Target, the cellobiose PTS family porter IIB component from Anaerococcus: MKNVMLICNAGMSSSVMAKKTTKFLQEKGEDIQVDATTVASADKVFTSDKYDLILVSPQIRMKFDEFSKKAEKNNKKLAQVPFNAYAPIPSGVEAMAKIVLENI

Starting antibody Fv, numbered sequentially along each chain: VH: EVQLVQSGAEVKKPGASVKVSCKASGYTSDDDIVHWVRQAPGQGLEWIGYIITGYGTTTYARKFQGRVTMTADTSTSTVYMELSSLRSEDTAVYYCAREDEDLLLVLAYWGQGTLVTVSS VL: DVQVTQSPSSLSASVGDRVTITCRSSQSVRGIIGGWFLSWYLHKPGKAPQLLIYEASKRASGVPDRFSGSGSGTDFTLTISSLQPEDFATYYCQQFLVLPLTFGQGTKVEIK

Computed backbone of the complex, before any changes:
């Protein structure tokens, strides 16, 4: 029911993190979908009505201040994903899920 | 169902390099996580590292840092592991393994193994 | 690093026996939100390893119900309720909570 968008650099590894985080959240009984997109598509994310939370991948952490302004302008929730949550293993997936639950 | 087919056995001399391939067939995605695990004769299983195929992101166990390189060719659904500066203790069966699509990141699909023998 | 240690290193058993293998981790493999991030594998010479149990107690697809896993914290058990001829193999536990992924040293189950 709730939607989260992970914004990443041009690479594709964020879709792996998004899929695994979604599976983990749903196995824990949370009705949350996490998707991934790139910086090039970020403006559409902030202006969309779909997303209840926007995540910033660690590779683009330098964009967080810029995205905070966009989030504030568009009344969106934003959180930074640290490097330790950006590993496609249970500790990383669980850390990302915790960030989602704490900020959504 | 994913099937993983590895390249054939290799015999190498100390100091050489070996490159083992792992080709996926069946259902796959652009961003698979492929692990490499080895077993030396009389020893247990040892994790080497992984690669995320779509972006080529790698993480290696400290023991192999500097000697291992993993690459992917997504157009052929093939992952490669190259181990350099080979020593006799690198004699092992090398497995590629792919995680299940479940959230819990278990190694559900394994290749048949590639024997690499390092002898003088 | 999280070390995992199996006991025993080997055992001899007959078809029909109940077999118990233990695995201990150097620290808890419990996730922040829950769950036990420990798996069990079966490995026969000349074959690929086969996943048996994940999340300490969940059977992988196609795994017979004679295989069961249990445990919590740092202590985990694989049980084979009635050993079959195809079960003579080496068994590995593996933690997958943190990197590096680490395996137990293995437990070889041999014909008595």
């Amino acid at each position: 029911m709730k939607n989260v968008m992970l914004i990443c650099n041009a690479g594709m590894s964020s879709s792996v993190m998004a899929k695994k985080t979604t599976k983990f959240l749903q196995e824990k009984g949370e009705d949350i979908q996490v998707d991934a997109t790139t910086v090039a598509s970020a403006d559409k994310v902030f202006t969309s009505d779909k997303y209840d939370l926007i995540l910033v991948s660690p590779q683009i952490r330098m964009k967080f201040d810029e995205f905070s302004k966009k989030a504030e302008k568009n009344n969106k929730k934003l959180a930074q994903v640290p490097f330790n949550a950006y590993a496609p293993i249970p500790s990383g997936v669980e850390a990302m899920a915790k960030i989602v639950l704490e900020n959504i | 169902e994913v099937q993983l087919v590895q390249s054939g056995a290799e015999v190498k001399k100390p100091g050489a390099s070996v490159k083992v391939s792992c080709k996926a067939s069946g259902y796959t995605s652009d961003d698979d996580i492929v692990h490499w695990v080895r077993q030396a004769p009389g020893q247990g299983l040892e994790w080497i590292g992984y690669i995320i195929t779509g972006y080529g992101t790698t993480t290696y166990a400290r023991k192999f840092q500097g000697r291992v390189t993993m690459t992917a060719d997504t157009s052929t659904s093939t992952v490669y592991m190259e181990l350099s500066s080979l020593r006799s203790e690198d004699t092992a069966v090398y497995y590629c393994a792919r995680e299940d699509e479940d959230l819990l990141l278990v190694l559900a699909y394994w290749g048949q193994g590639t024997l690499v023998t390092v002898s003088s | 690093d999280v070390q995992v240690t199996q006991s025993p290193s080997s055992l001899s058993a007959s078809v029909g026996d109940r077999v118990t293998i233990t695995c201990r981790s150097s620290q808890s493999v419990r996730g922040i939100i829950g769950g036990w991030f420990l798996s069990w594998y079966l490995h026969k010479p000349g074959k690929a390893p086969q996943l048996l149990i994940y999340e300490a107690s969940k059977r992988a697809s196609g795994v017979p119900d004679r295989f069961s896993g249990s445990g919590s914290g740092t202590d985990f058990t694989l049980t084979i309720s009635s050993l079959q001829p195809e079960d003579f193999a080496t068994y590995y536990c593996q933690q997958f909570l943190v990197l590096p992924l680490t395996f137990g040293q293995g437990t070889k189950v041999e014909i008595k």

All structures and binding outcomes described here were computed, and none was measured in an assay.

Step 1, heavy-chain Asp31Asn in CDR-H1, was predicted to diminish binding. The aspartate had rested against target Met12 and Val16, whereas the variant could not be placed reliably. Asparagine is similar in size but neutral, so the charge may have mattered. The starting design remained the baseline.

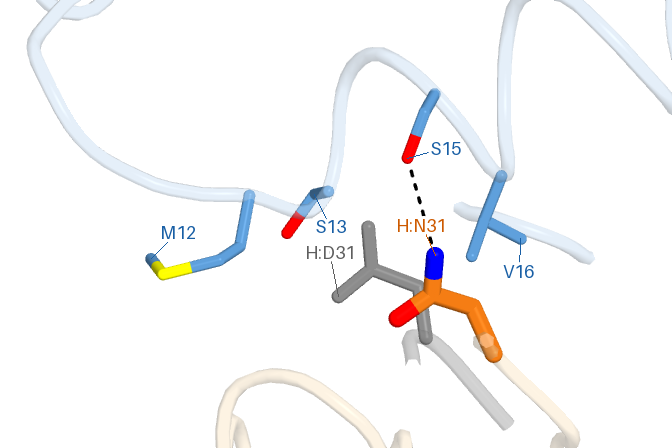
Heavy-chain Asp31Asn near target Met12, Ser13, Ser15 and Val16, with the old side chain gray, the new one orange and target residues blue. In every panel, a dashed line is a polar contact in that particular model; the text counts only contacts that most of the models share.

Step 2 combined heavy-chain Ile52Thr with light-chain Gly31Arg and Leu97Ser, and was predicted to diminish binding. In the baseline, Ile52 in CDR-H2 met target Ser13, Gly31 in CDR-L1 grazed target Glu94, and Leu97 in CDR-L3 lay against target Ser91 and hydrogen-bonded to it through the backbone. Lost nonpolar surface or arginine's bulk could have been responsible, but no dependable pose emerged, and the set was dropped.

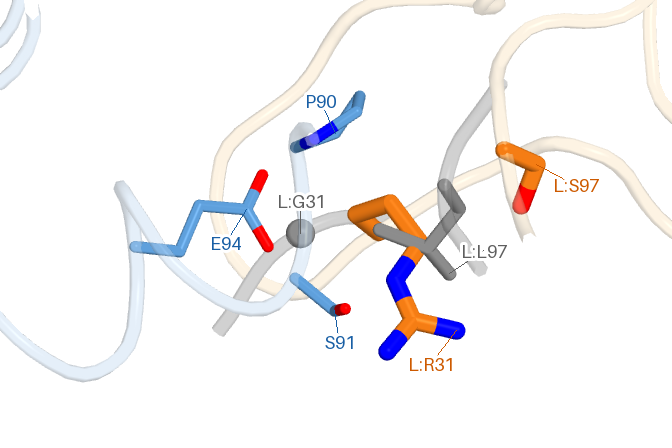
Light-chain Leu97Ser and Gly31Arg beside target Pro90, Ser91 and Glu94.

In step 3, heavy-chain Ile33Trp in CDR-H1 was predicted to diminish binding. The isoleucine had nestled among target Val16, Lys20 and Pro88. An indole ring may be too large for that space, although the variant's placement was too uncertain to show a clash. Isoleucine stayed.

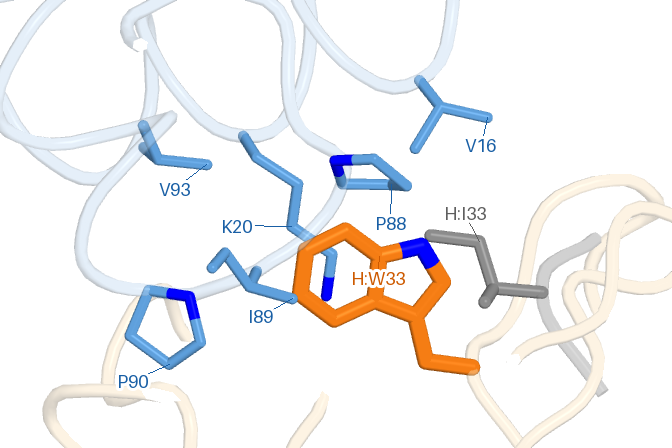
Heavy-chain Ile33Trp among target Val16, Lys20, Pro88 and their neighbors.

Step 4, light-chain Ile33Asp in CDR-L1, was predicted to diminish binding and was not kept. Isoleucine had covered a helical patch formed by target Phe24, Lys28 and Ala97. The variant had no trustworthy pose, but burying a carboxylate against this largely nonpolar surface would probably be costly.

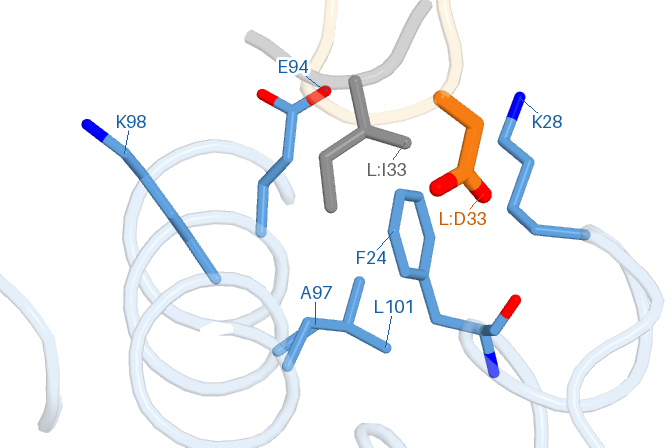
Light-chain Ile33Asp, overlaid on the baseline pose, with target Phe24, Lys28 and Ala97.

Step 5, light-chain Phe37Tyr in the framework, was predicted to boost binding greatly. The ring still lay against target Pro90 and Glu94, and the tyrosine added a hydrogen bond to Glu94. Supplying a donor to that acidic residue without giving up packing likely explained the gain. Elsewhere, light-chain Leu97 reached target Pro90, while heavy-chain Asp102 lost its salt bridge to target Lys23. This variant became the baseline.

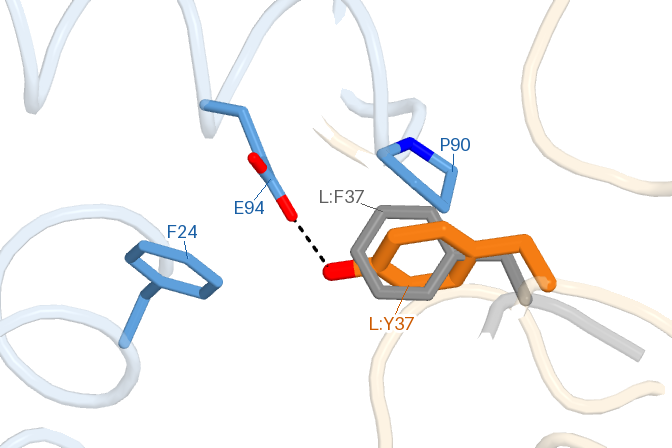
Light-chain Phe37Tyr with target Phe24, Pro90 and Glu94.

At step 6, heavy-chain Leu105Ser in CDR-H3 was predicted to boost binding and was carried forward. Leucine had spanned target Pro88, Ile89 and Pro90, while serine touched only Pro90. The contacts did not explain the improvement, though a smaller residue may have sat more easily against this proline-rich stretch.

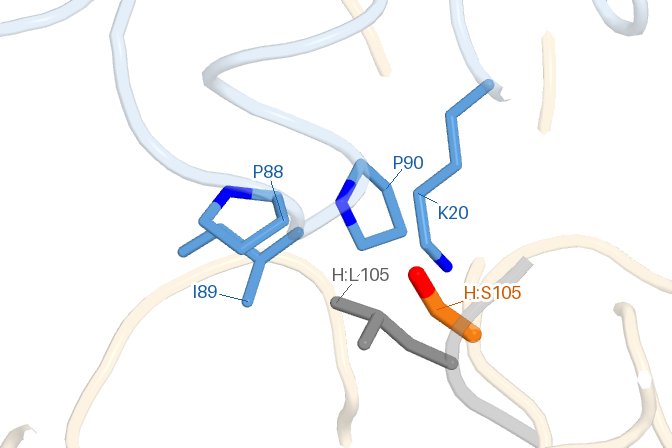
Heavy-chain Leu105Ser beside target Lys20, Pro88, Ile89 and Pro90.

Step 7 joined heavy-chain Asp31Leu to light-chain Tyr37Phe and Phe96Leu, and was predicted to diminish binding sharply. Asp31 had by then been hydrogen-bonded to target Ser15 and packed against Val16, whereas leucine only brushed Val16. Phe37 kept its packing but gave up the hydrogen bond to target Glu94, and Leu96 in CDR-L3 still met target Pro90. Heavy-chain Thr57 also lost a hydrogen bond to target Ser13. Step 5 suggested that the missing hydroxyl contributed, but its share was not isolated here. The baseline stood.

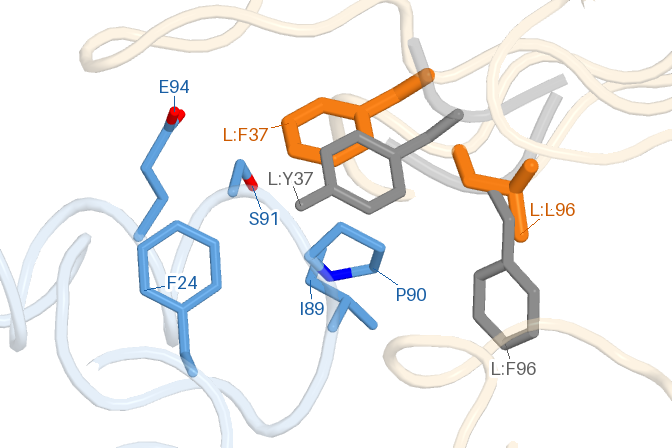
Light-chain Tyr37Phe and Phe96Leu around target Ile89, Pro90 and Glu94.

Step 8, light-chain Ile33Asn, was predicted to diminish binding severely and was discarded. Isoleucine had contacted target Phe24, Ala97 and Lys98, with its backbone hydrogen-bonded to Glu94. Asparagine touched only Phe24 and Lys28. The neighboring residues loosened too: light-chain Ile32 left target Ala95 and Lys98, and light-chain Gly34 lost its backbone bond to Glu94, although light-chain Phe96 gained contact with target Ile89. Together with step 4, this implied that a hydrophobic side chain here anchored CDR-L1.

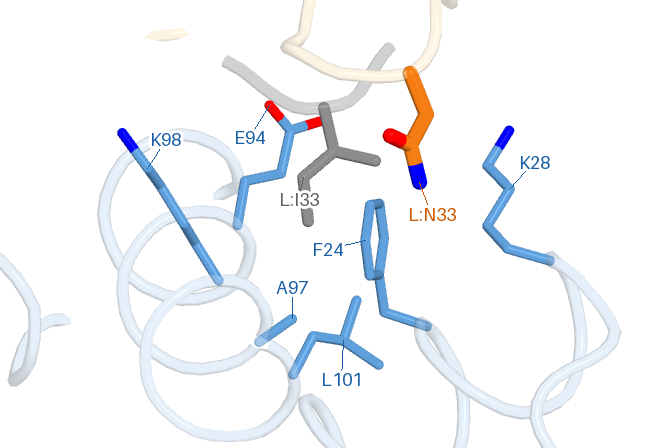
Light-chain Ile33Asn facing target Phe24, Lys28, Glu94, Ala97 and Lys98.

In step 9, the light-chain changes Ile33Phe, Phe96Tyr and Leu101Phe were together predicted to boost binding. Phe33 kept the isoleucine's contacts and extended its packing to Glu94 and Leu101 of the target. Tyr96 stayed on target Pro90, and Phe101 in CDR-L3 reached target Ile89, where the leucine had made no lasting contact. Heavy-chain Ser105 gained a hydrogen bond to the backbone of target Pro88, heavy-chain Tyr55 traded target Gly11 for Val16, and light-chain Gly34 lost its backbone bond to Glu94. The larger rings plausibly covered more nonpolar surface, but no single change could be credited. All three entered the baseline.

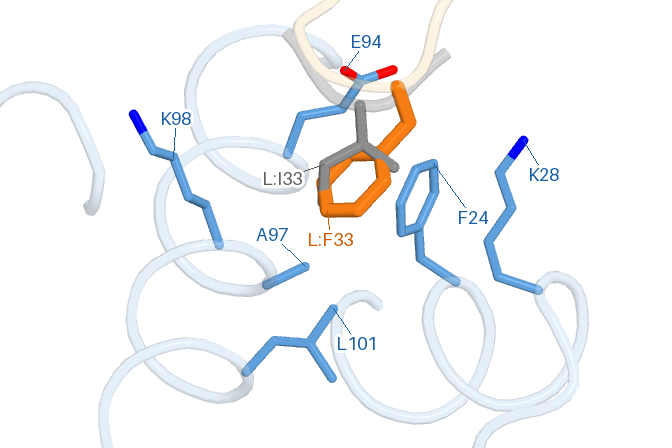
Light-chain Ile33Phe with target Phe24, Glu94, Ala97, Lys98 and Leu101.

Step 10, light-chain Leu99Val in CDR-L3, was predicted to leave binding about the same. Both side chains lay against target Ile89, so a shorter aliphatic group seemed sufficient. Heavy-chain Tyr50 picked up contact with Ile89, while heavy-chain Ser105 lost its bond to target Pro88. The baseline kept leucine.

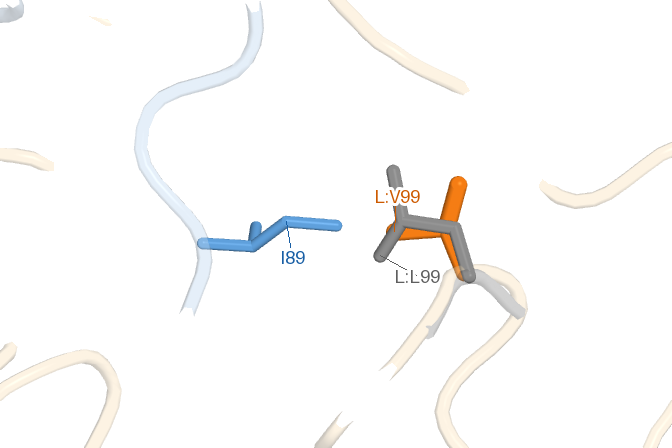
Light-chain Leu99Val next to target Ile89.

Step 11, heavy-chain Val34Thr in CDR-H1, made little difference to predicted binding and was not adopted. Neither residue touched the target consistently, and their similar shapes probably left the loop undisturbed.

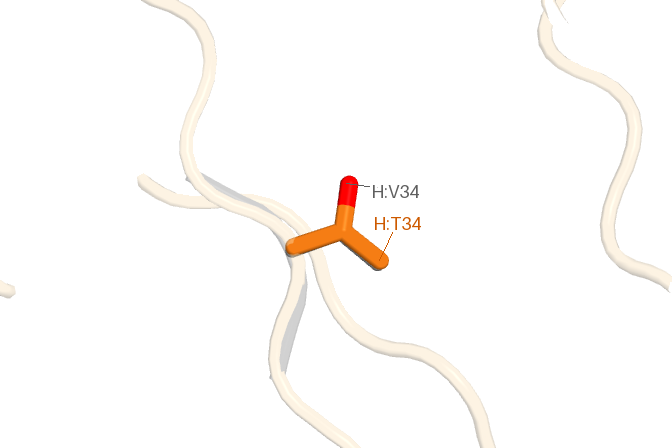
Heavy-chain Val34Thr, with no target residue near enough to be drawn.

Step 12 made the heavy-chain changes Tyr55Val, Thr57Arg and Ser105Lys, a set predicted to diminish binding. In CDR-H2, Val55 held target Met12 and Ser13 but no longer reached Val16. Arg57 skimmed target Ser13, as threonine had, and added only glancing contact with Gln59 and Tyr86. Lys105 lost both the bond to target Pro88 and the packing against Pro90. Heavy-chain Ile33 gained contact with Val16, but heavy-chain Asp31 lost a salt bridge to target Lys19, and heavy-chain Leu104 left Pro90. A long side chain at 105 may have fitted poorly, in line with step 6, though the causes could not be separated. None was retained.

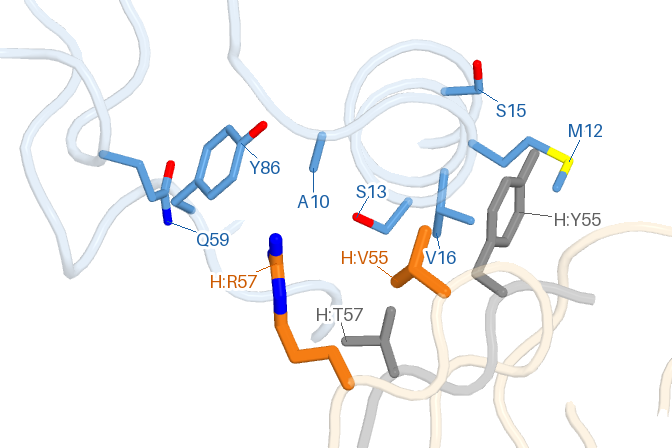
Heavy-chain Tyr55Val and Thr57Arg near target Met12, Ser13, Val16, Gln59 and Tyr86.

At step 13, light-chain Tyr37Trp was predicted to hold binding roughly level. Tryptophan preserved the packing against target Pro90 and Glu94 and the hydrogen bond to Glu94, and also reached Phe24. Tyrosine and tryptophan both carry a donor that phenylalanine lacks, which suggested that the bond counted for more than extra ring surface. Tyrosine remained.

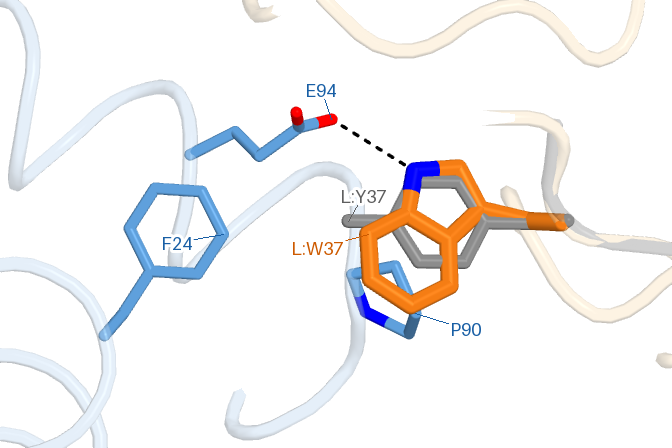
Light-chain Tyr37Trp beside target Phe24, Pro90 and Glu94.

Step 14 brought together heavy-chain Tyr50Ala and Ser105Thr with light-chain Gly31Gln, and was predicted to diminish binding. Ala50 in CDR-H2 lost the tyrosine's contact with target Pro88, and Thr105 stayed on target Pro90 without bonding to the Pro88 backbone. Gln31 engaged target Glu94 more fully than glycine had, while light-chain Ile32 slipped off target Ala95. A looser hold around Pro88 was a plausible cause, and the baseline was unchanged.

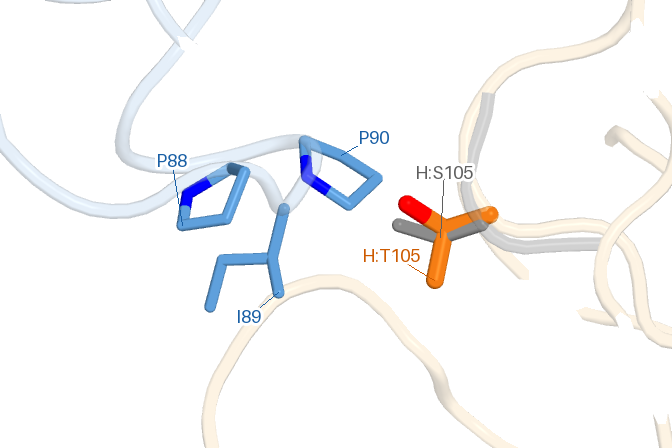
Heavy-chain Ser105Thr with target Pro88, Ile89 and Pro90.

Step 15, heavy-chain Asp102Asn in CDR-H3, was predicted to leave binding essentially unchanged. The aspartate's salt bridge to target Lys23, present again in this baseline, disappeared while the packing against Lys23 persisted. The charge pair apparently added little, as is common when water competes for both partners. Aspartate was kept.

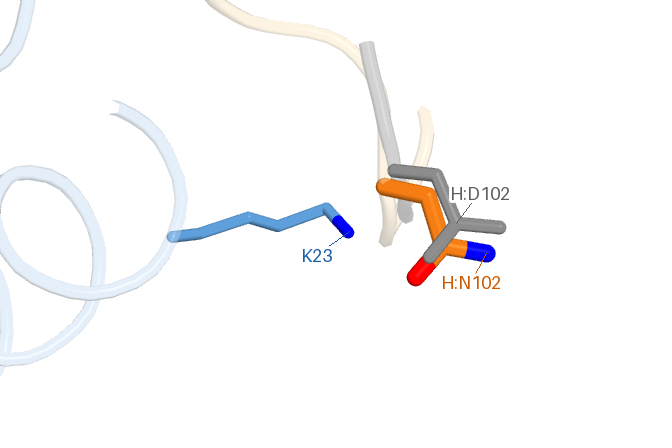
Heavy-chain Asp102Asn next to target Lys23.

In step 16, heavy-chain Tyr50Leu with light-chain Gly31Asn and Leu99Tyr was predicted to diminish binding. Leu50 no longer reached target Pro88, Asn31 pressed against target Glu94 where glycine had only grazed it, and Tyr99 maintained contact with target Ile89. As in step 14, removal of the ring at heavy-chain 50 coincided with a new side chain at light-chain 31, so either could have contributed, as could the bulkier Tyr99. The set was dropped.

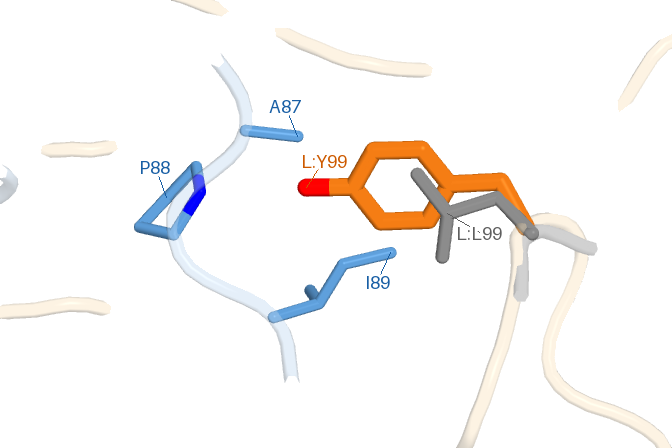
Light-chain Leu99Tyr beside target Ala87, Pro88 and Ile89.

The best design overall was the baseline from step 9, which was predicted to bind far better than the start. It carried heavy-chain Leu105Ser and light-chain Ile33Phe, Phe37Tyr, Phe96Tyr and Leu101Phe.

Its sequence: VH: EVQLVQSGAEVKKPGASVKVSCKASGYTSDDDIVHWVRQAPGQGLEWIGYIITGYGTTTYARKFQGRVTMTADTSTSTVYMELSSLRSEDTAVYYCAREDEDLLSVLAYWGQGTLVTVSS VL: DVQVTQSPSSLSASVGDRVTITCRSSQSVRGIFGGWYLSWYLHKPGKAPQLLIYEASKRASGVPDRFSGSGSGTDFTLTISSLQPEDFATYYCQQYLVLPFTFGQGTKVEIK

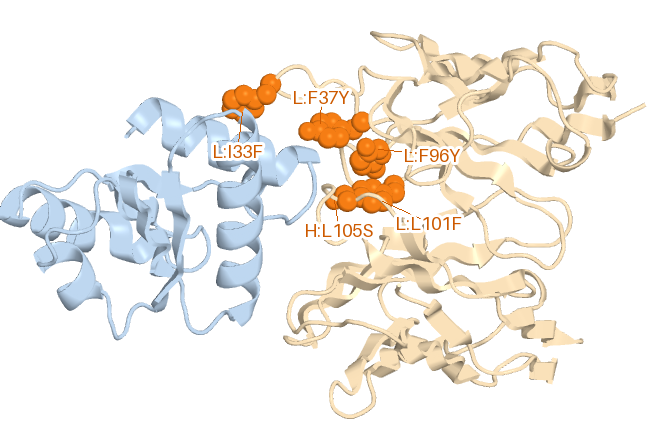
The whole final complex, with the target pale blue, the binder pale orange and the side chains that differ from the start as orange spheres.

The predictions favored a binder that gripped the target from Pro88 to Lys98 and covered the adjoining Phe24 patch. The clearest preferences were an aromatic hydrogen-bond donor at light-chain 37, facing target Glu94, and a hydrophobic residue at light-chain 33, facing target Phe24 and Ala97. Tyrosine or tryptophan served at the former, and isoleucine or phenylalanine at the latter. Serine was preferred over leucine at heavy-chain 105, as were aspartate over asparagine at heavy-chain 31 and isoleucine over tryptophan at heavy-chain 33.

Combined changes gave weaker support to aromatic rings at heavy-chain 50 and 55 and light-chain 96 and 101, and to keeping light-chain Gly31 and Leu97. Heavy-chain 34 and 102 and light-chain 99 tolerated conservative changes. The predictions argued most clearly against aspartate or asparagine at light-chain 33, loss of the donor at light-chain 37, and excess bulk at heavy-chain 33 or 105.